# Designing a minibinder for 4-hydroxy-tetrahydrodipicolinate synthase

The surface this binder covers on an actinomycete 4-hydroxy-tetrahydrodipicolinate synthase combines an exposed strand edge with neighboring helices bearing greasy and charged side chains. The 67-residue minibinder lays its own β-sheet against it. All structures and binding changes here are computed by a model, not measured.

Target: MKYAVPDAARFGAFARDAGLERFVWVAGLAELYAPSYFATGATGFTSGLVNVAPAVSLDMLEALRAGDYVAAMKVWERIRRFEELRAEEQSANNVTVIKEALSVLGLCRREVRAPSRVLPEARRTEVAEQIAAWAL

Starting binder: SNYRFRIRLFEEPDELTAEVTPLGADADEGFSLVGFLFTDDRGRDVVVQLFRDDDGRPRVNTITRDR

Each trial mutates the best design so far, called the parent. Residues belong to the binder unless identified as the target's.

## The sheet face and central strand

Trial 1 makes D45L/V47A in strand 4. D45 touches target L61 and forms a salt bridge with target R65, while V47 rests on target V50 and L58. The pair probably improves binding, according to the model, and becomes the parent. L45 lies against target L61 and E62, A47 keeps target L58, and the binder's R65 gains a hydrogen bond to the backbone of target A55. Better nonpolar packing may outweigh the lost salt bridge and a few other lost contacts, though neither mutation can be credited alone.

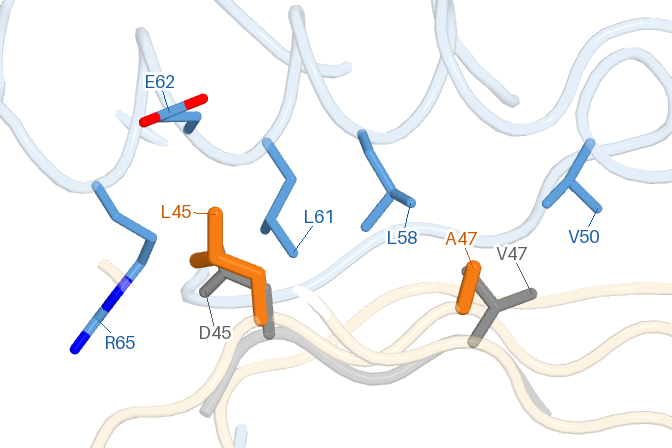
D45L/V47A near target V50, L58, L61, E62 and R65, with old side chains gray, new ones orange and target residues blue. Here and below, any dashes link polar atoms that lie close in one sampled model; the text goes by what most predictions agree on, which may be fewer bonds.

Trial 2 tests I7L/L37S. I7 has no consistent target contact, whereas L37, in strand 3, pairs its backbone with target F45 and nestles among target F45, V50, S57, L58 and L61. The pair appears to impair predicted binding severely, and no reliable complex emerges. Serine would leave that largely hydrophobic pocket underfilled, although I7L may contribute.

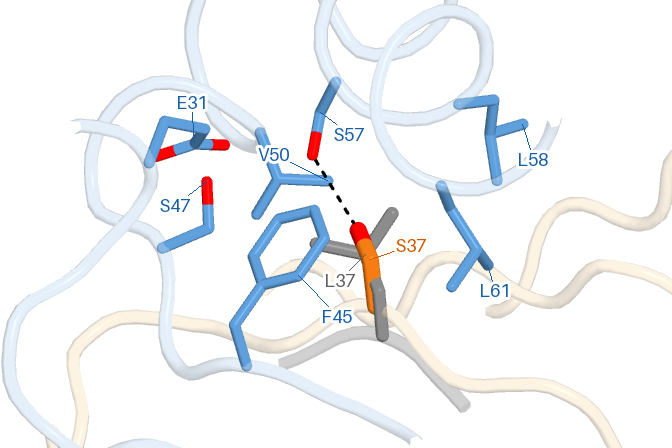
L37S with target F45, V50, S57, L58 and L61.

Trial 3, F36V, replaces a ring resting on target T46. When it is modeled, the complex is essentially unaffected, so the parent stays. Valine only grazes target V26, F45 and T46, suggesting that the ring adds little.

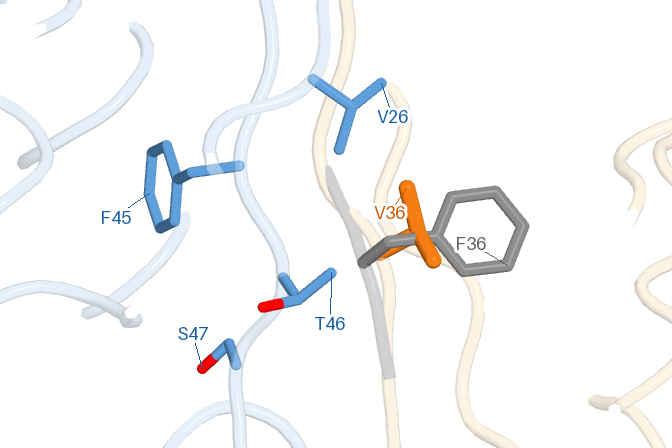
F36V with target V26, F45, T46 and S47.

Trial 4 combines F38Y/T39L. F38 brushes target T43, G44 and L61, and T39 packs against and hydrogen-bonds to target R65. The pair greatly weakens predicted binding, leaving the binder's placement uncertain. Leucine cannot supply threonine's hydrogen bond, and tyrosine's hydroxyl needs room; either could be responsible.

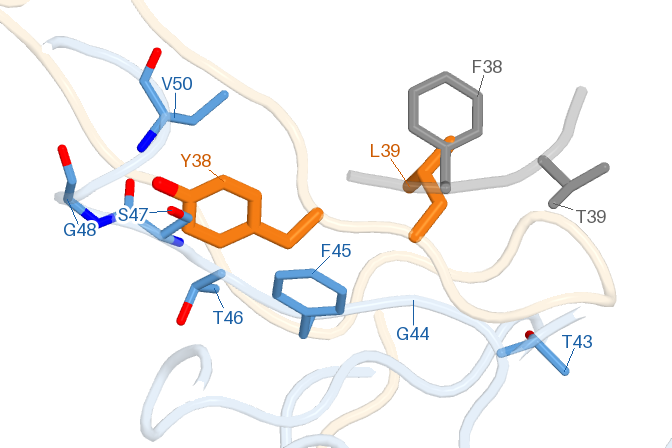
F38Y/T39L laid onto the parent's pose, with target T43 through G48 and V50.

Trial 5 introduces R8L/G35S. R8 has no regular partner on the target, and G35 pairs its backbone with target S47. The model indicates that these mutations probably impair binding. S35 keeps the pairing and adds a hydrogen bond to target N51, but the binder shifts: V34 meets target T46, and L33 loses its packing on target N51 and I98. L8 makes no lasting contact. Even a small side chain at 35 may crowd the interface.

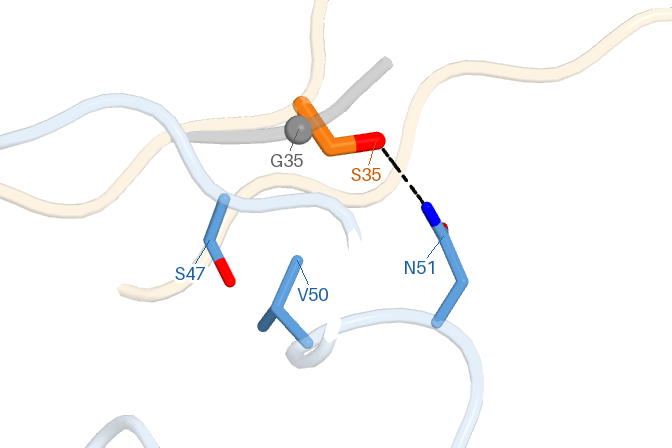
G35S with target S47, V50 and N51.

## Strand 1 and the helix-facing positions

Trial 6, E12V, changes a strand 1 residue with no persistent target contact. It appears to have little effect on predicted binding and is not kept. Valine also stays clear of the target, which likely explains the tolerance.

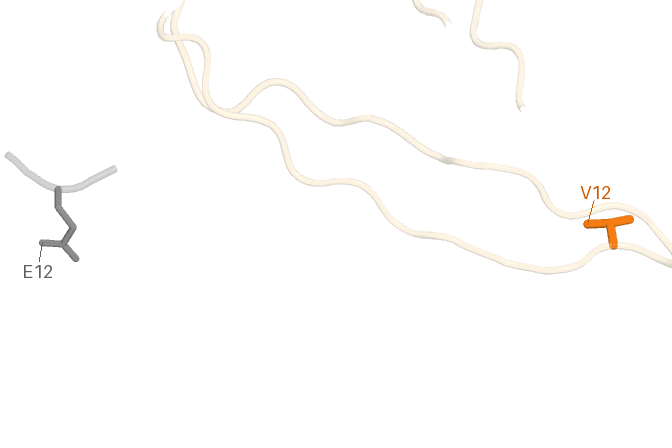
E12V with the old binder laid onto the new pose and no target residue close enough to draw.

Trial 7, L45I, alters the leucine lying on target L61 and E62. When it is modeled, the complex is strongly destabilized. Isoleucine retains those neighbors and also reaches target R65, so the contacts do not explain the loss. Its branch nearer the backbone may fit less well.

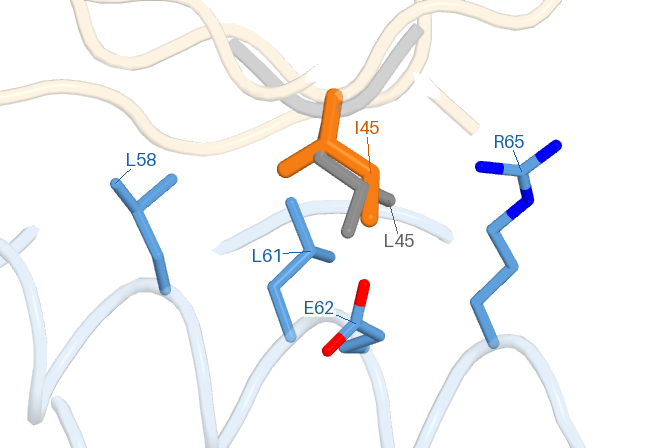
L45I with target L58, L61, E62 and R65.

Trial 8 makes L37R/A47V, changing the leucine in the target's pocket and the alanine on target L58. Predicted binding weakens drastically, and the model finds no convincing arrangement. The starting design accommodates V47, so the likelier cause is a long, charged arginine in a greasy pocket.

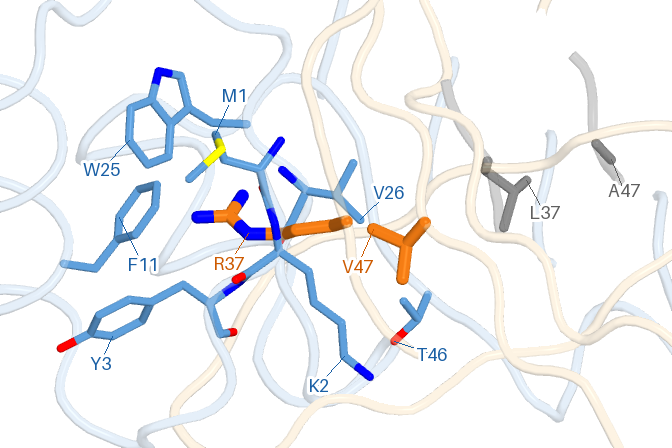
L37R/A47V laid onto the parent's pose, with target M1, K2, Y3, F11, W25, V26 and T46.

Trial 9, L37Q/V48L, changes the same pocket leucine and a valine that skims target V50. By the model's estimate, the pair probably impairs binding. Q37 keeps the backbone pairing and hydrogen-bonds to target S57, but loses target L58 and L61; L48 still only skims target V50. A polar bond seems a poor exchange for hydrophobic packing.

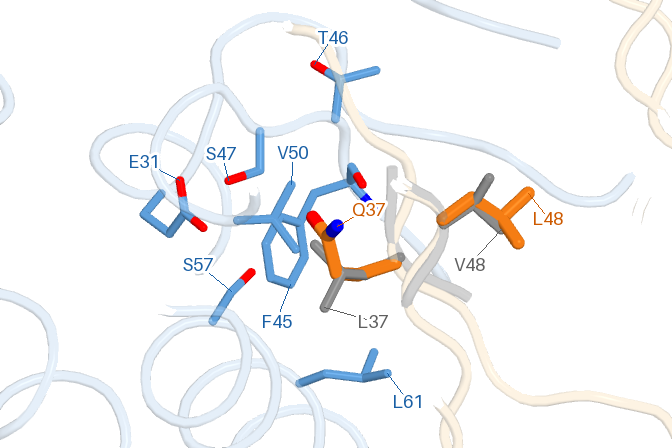
L37Q/V48L with target F45, S47, V50, S57 and L61.

## The margins of the sheet

Trial 10 tests L33T/R65H. L33 leans on target N51 and I98. The binder's R65, in strand 5, lies on target L58, hydrogen-bonds to the backbone of target A55 and forms salt bridges with target D59 and E62. The pair appears to impair modeled binding greatly. T33 keeps target I98 and meets target N51 through a backbone hydrogen bond, while H65 retains only target L58. Shorter and mostly uncharged, histidine probably cannot sustain arginine's polar network, though L33T may share the blame.

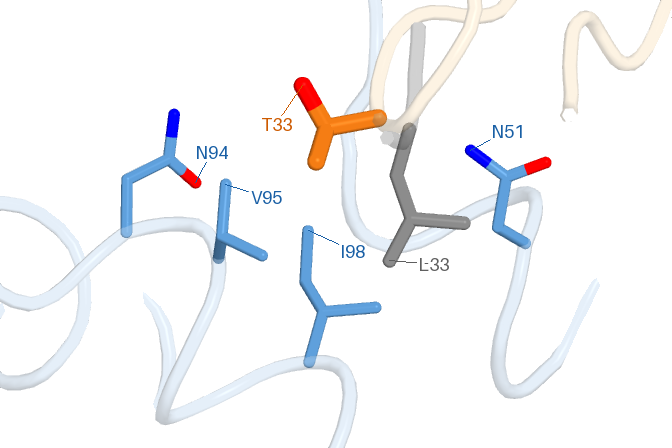
L33T with target N51, N94, V95 and I98.

Trial 11, R65Y, changes only that arginine beside target D59 and E62. When it is modeled, the complex is destabilized. Tyrosine preserves the contacts with target A55 and L58 and hydrogen-bonds to target D59, while V34 gains a backbone hydrogen bond to target N51. The salt bridges are gone, however, suggesting that positive charge matters here.

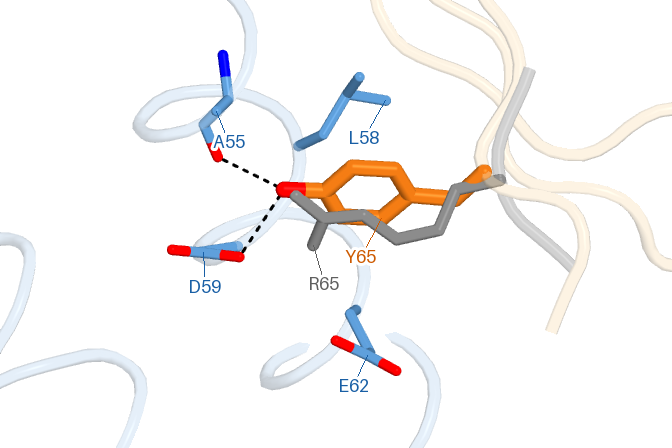
R65Y with target A55, L58, D59 and E62.

Trial 12 combines F36Y/Q49F. F36 rests on target T46, and Q49 touches target V50 and hydrogen-bonds to its backbone. The pair weakens predicted binding. Y36 stays on target T46, F49 spreads across target V50, N51 and P54, and I63 reaches target L58. The added packing may not repay the lost hydrogen bond, but the effect of F36Y cannot be separated.

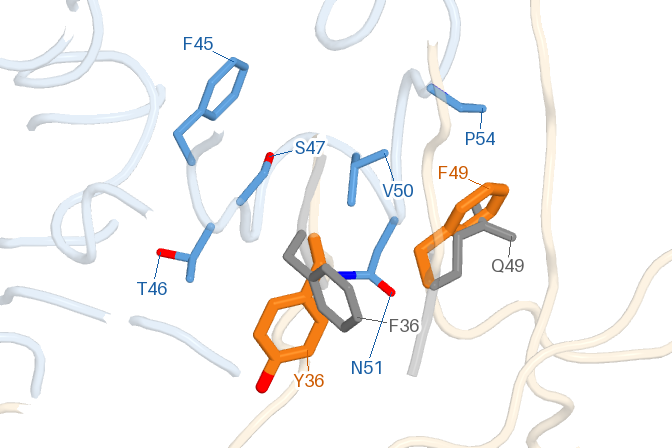
F36Y/Q49F with target F45, T46, S47, V50, N51 and P54.

## The strand edge and nearby loops

Trial 13, G35L, replaces the glycine paired with target S47. It probably impairs binding severely, since the model no longer places the binder with confidence. Together with the milder loss in the serine-bearing variant, this suggests little room for a side chain.

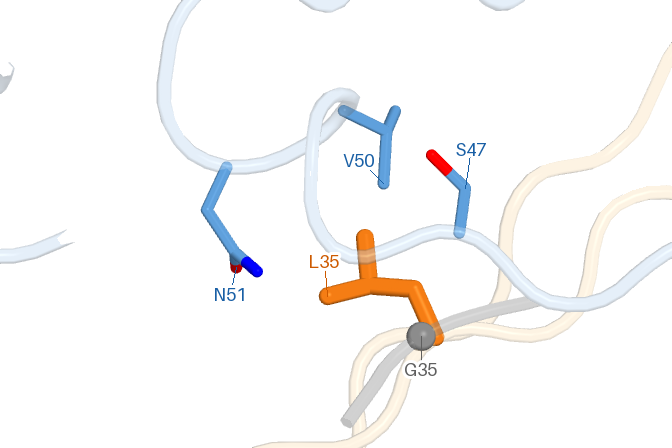
G35L with target S47, V50 and N51.

Trial 14, S32D, changes a loop serine that grazes target V95. It appears to improve predicted binding and is carried into the parent. Aspartate lightly touches target V95 and K99. Attraction to the lysine's positive charge is plausible, although no salt bridge is seen.

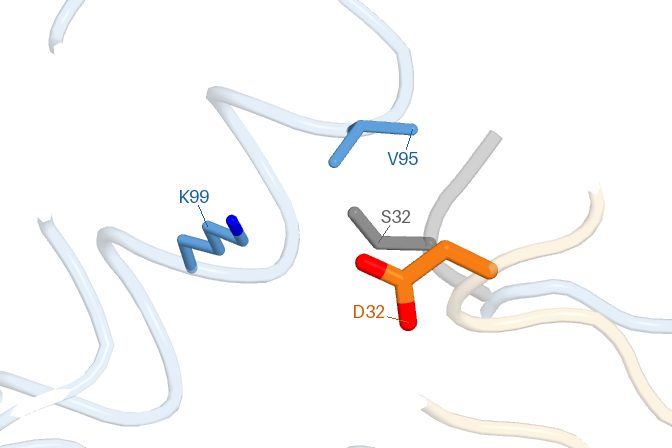
S32D with target V95 and K99.

Trial 15 makes L33R/V46P. L33 now packs against target N51, I98 and K99, with a backbone hydrogen bond to target N51; V46 brushes target L58 and L61. When the pair is modeled, the complex is greatly destabilized and has no dependable geometry. Arginine may be repelled by target K99, while proline, lacking a backbone NH, may disrupt strand 4.

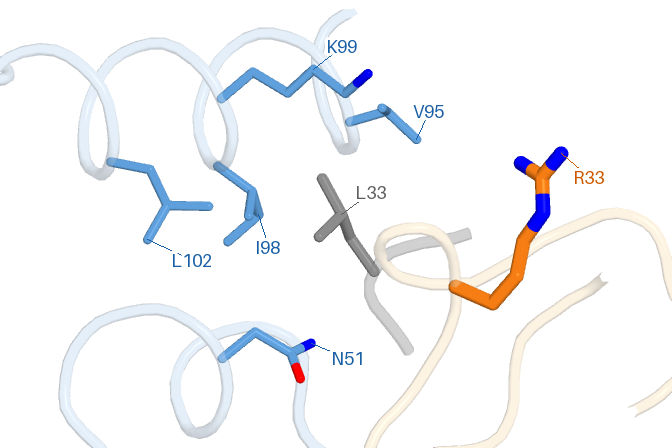
L33R with target N51, V95, I98, K99 and L102.

Trial 16, D26A/N61R, changes a loop residue and a strand 5 residue, neither in sustained contact with the target. The pair strengthens predicted binding and is kept. The binder shifts, yet neither new side chain steadily touches the target, so direct contacts leave the gain unexplained.

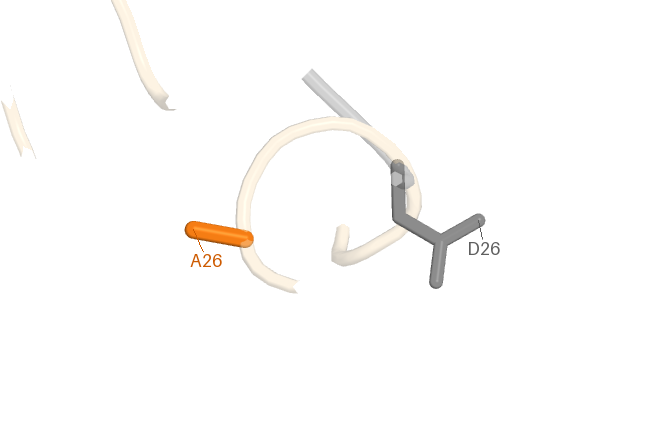
D26A with the old binder laid onto the new pose and no target residue close enough to draw.

## What the target asks of a binder

The best design carries D26A/S32D/D45L/V47A/N61R and is predicted to bind far better than the start, with a confidently modeled interface.

Final binder: SNYRFRIRLFEEPDELTAEVTPLGAAADEGFDLVGFLFTDDRGRLVAVQLFRDDDGRPRVRTITRDR

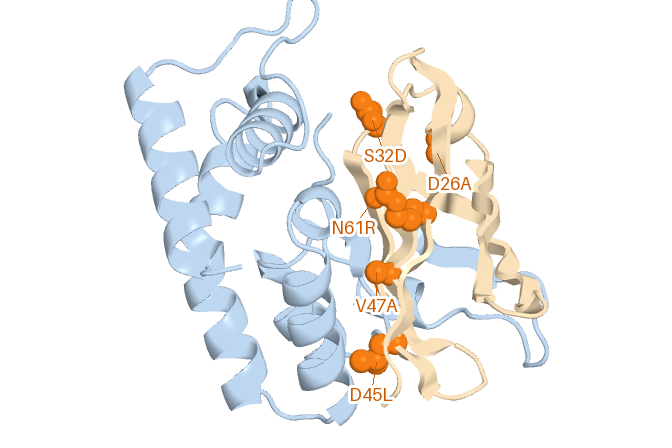
The final complex, with the target pale blue, the binder pale orange and side chains that differ from the start as orange spheres.

The predictions favor backbone pairing along the target's strands, with G35 opposite target S47 and L37 opposite target F45. In the final model, F5 and I7 also pair with target V24 and R22. Position 35 is best left as glycine, and position 37 suits a leucine that reaches target V50, L58 and L61. Leucine at 45, adopted with alanine at 47, extends the nonpolar face, while L33 covers target I98.

Around this core, the model favors arginine at 65 for target D59 and E62, and aspartate at 32 near target K99. The hydrogen bonds from T39 to target R65 and from Q49 to target V50 seem worth keeping, though both positions were changed only alongside others. Positions 12 and 36 tolerate valine.

The predictions argue against bulk at 35, isoleucine at 45 and loss of charge at 65. Less directly, they disfavor polar residues at 33 and 37 and proline within strand 4.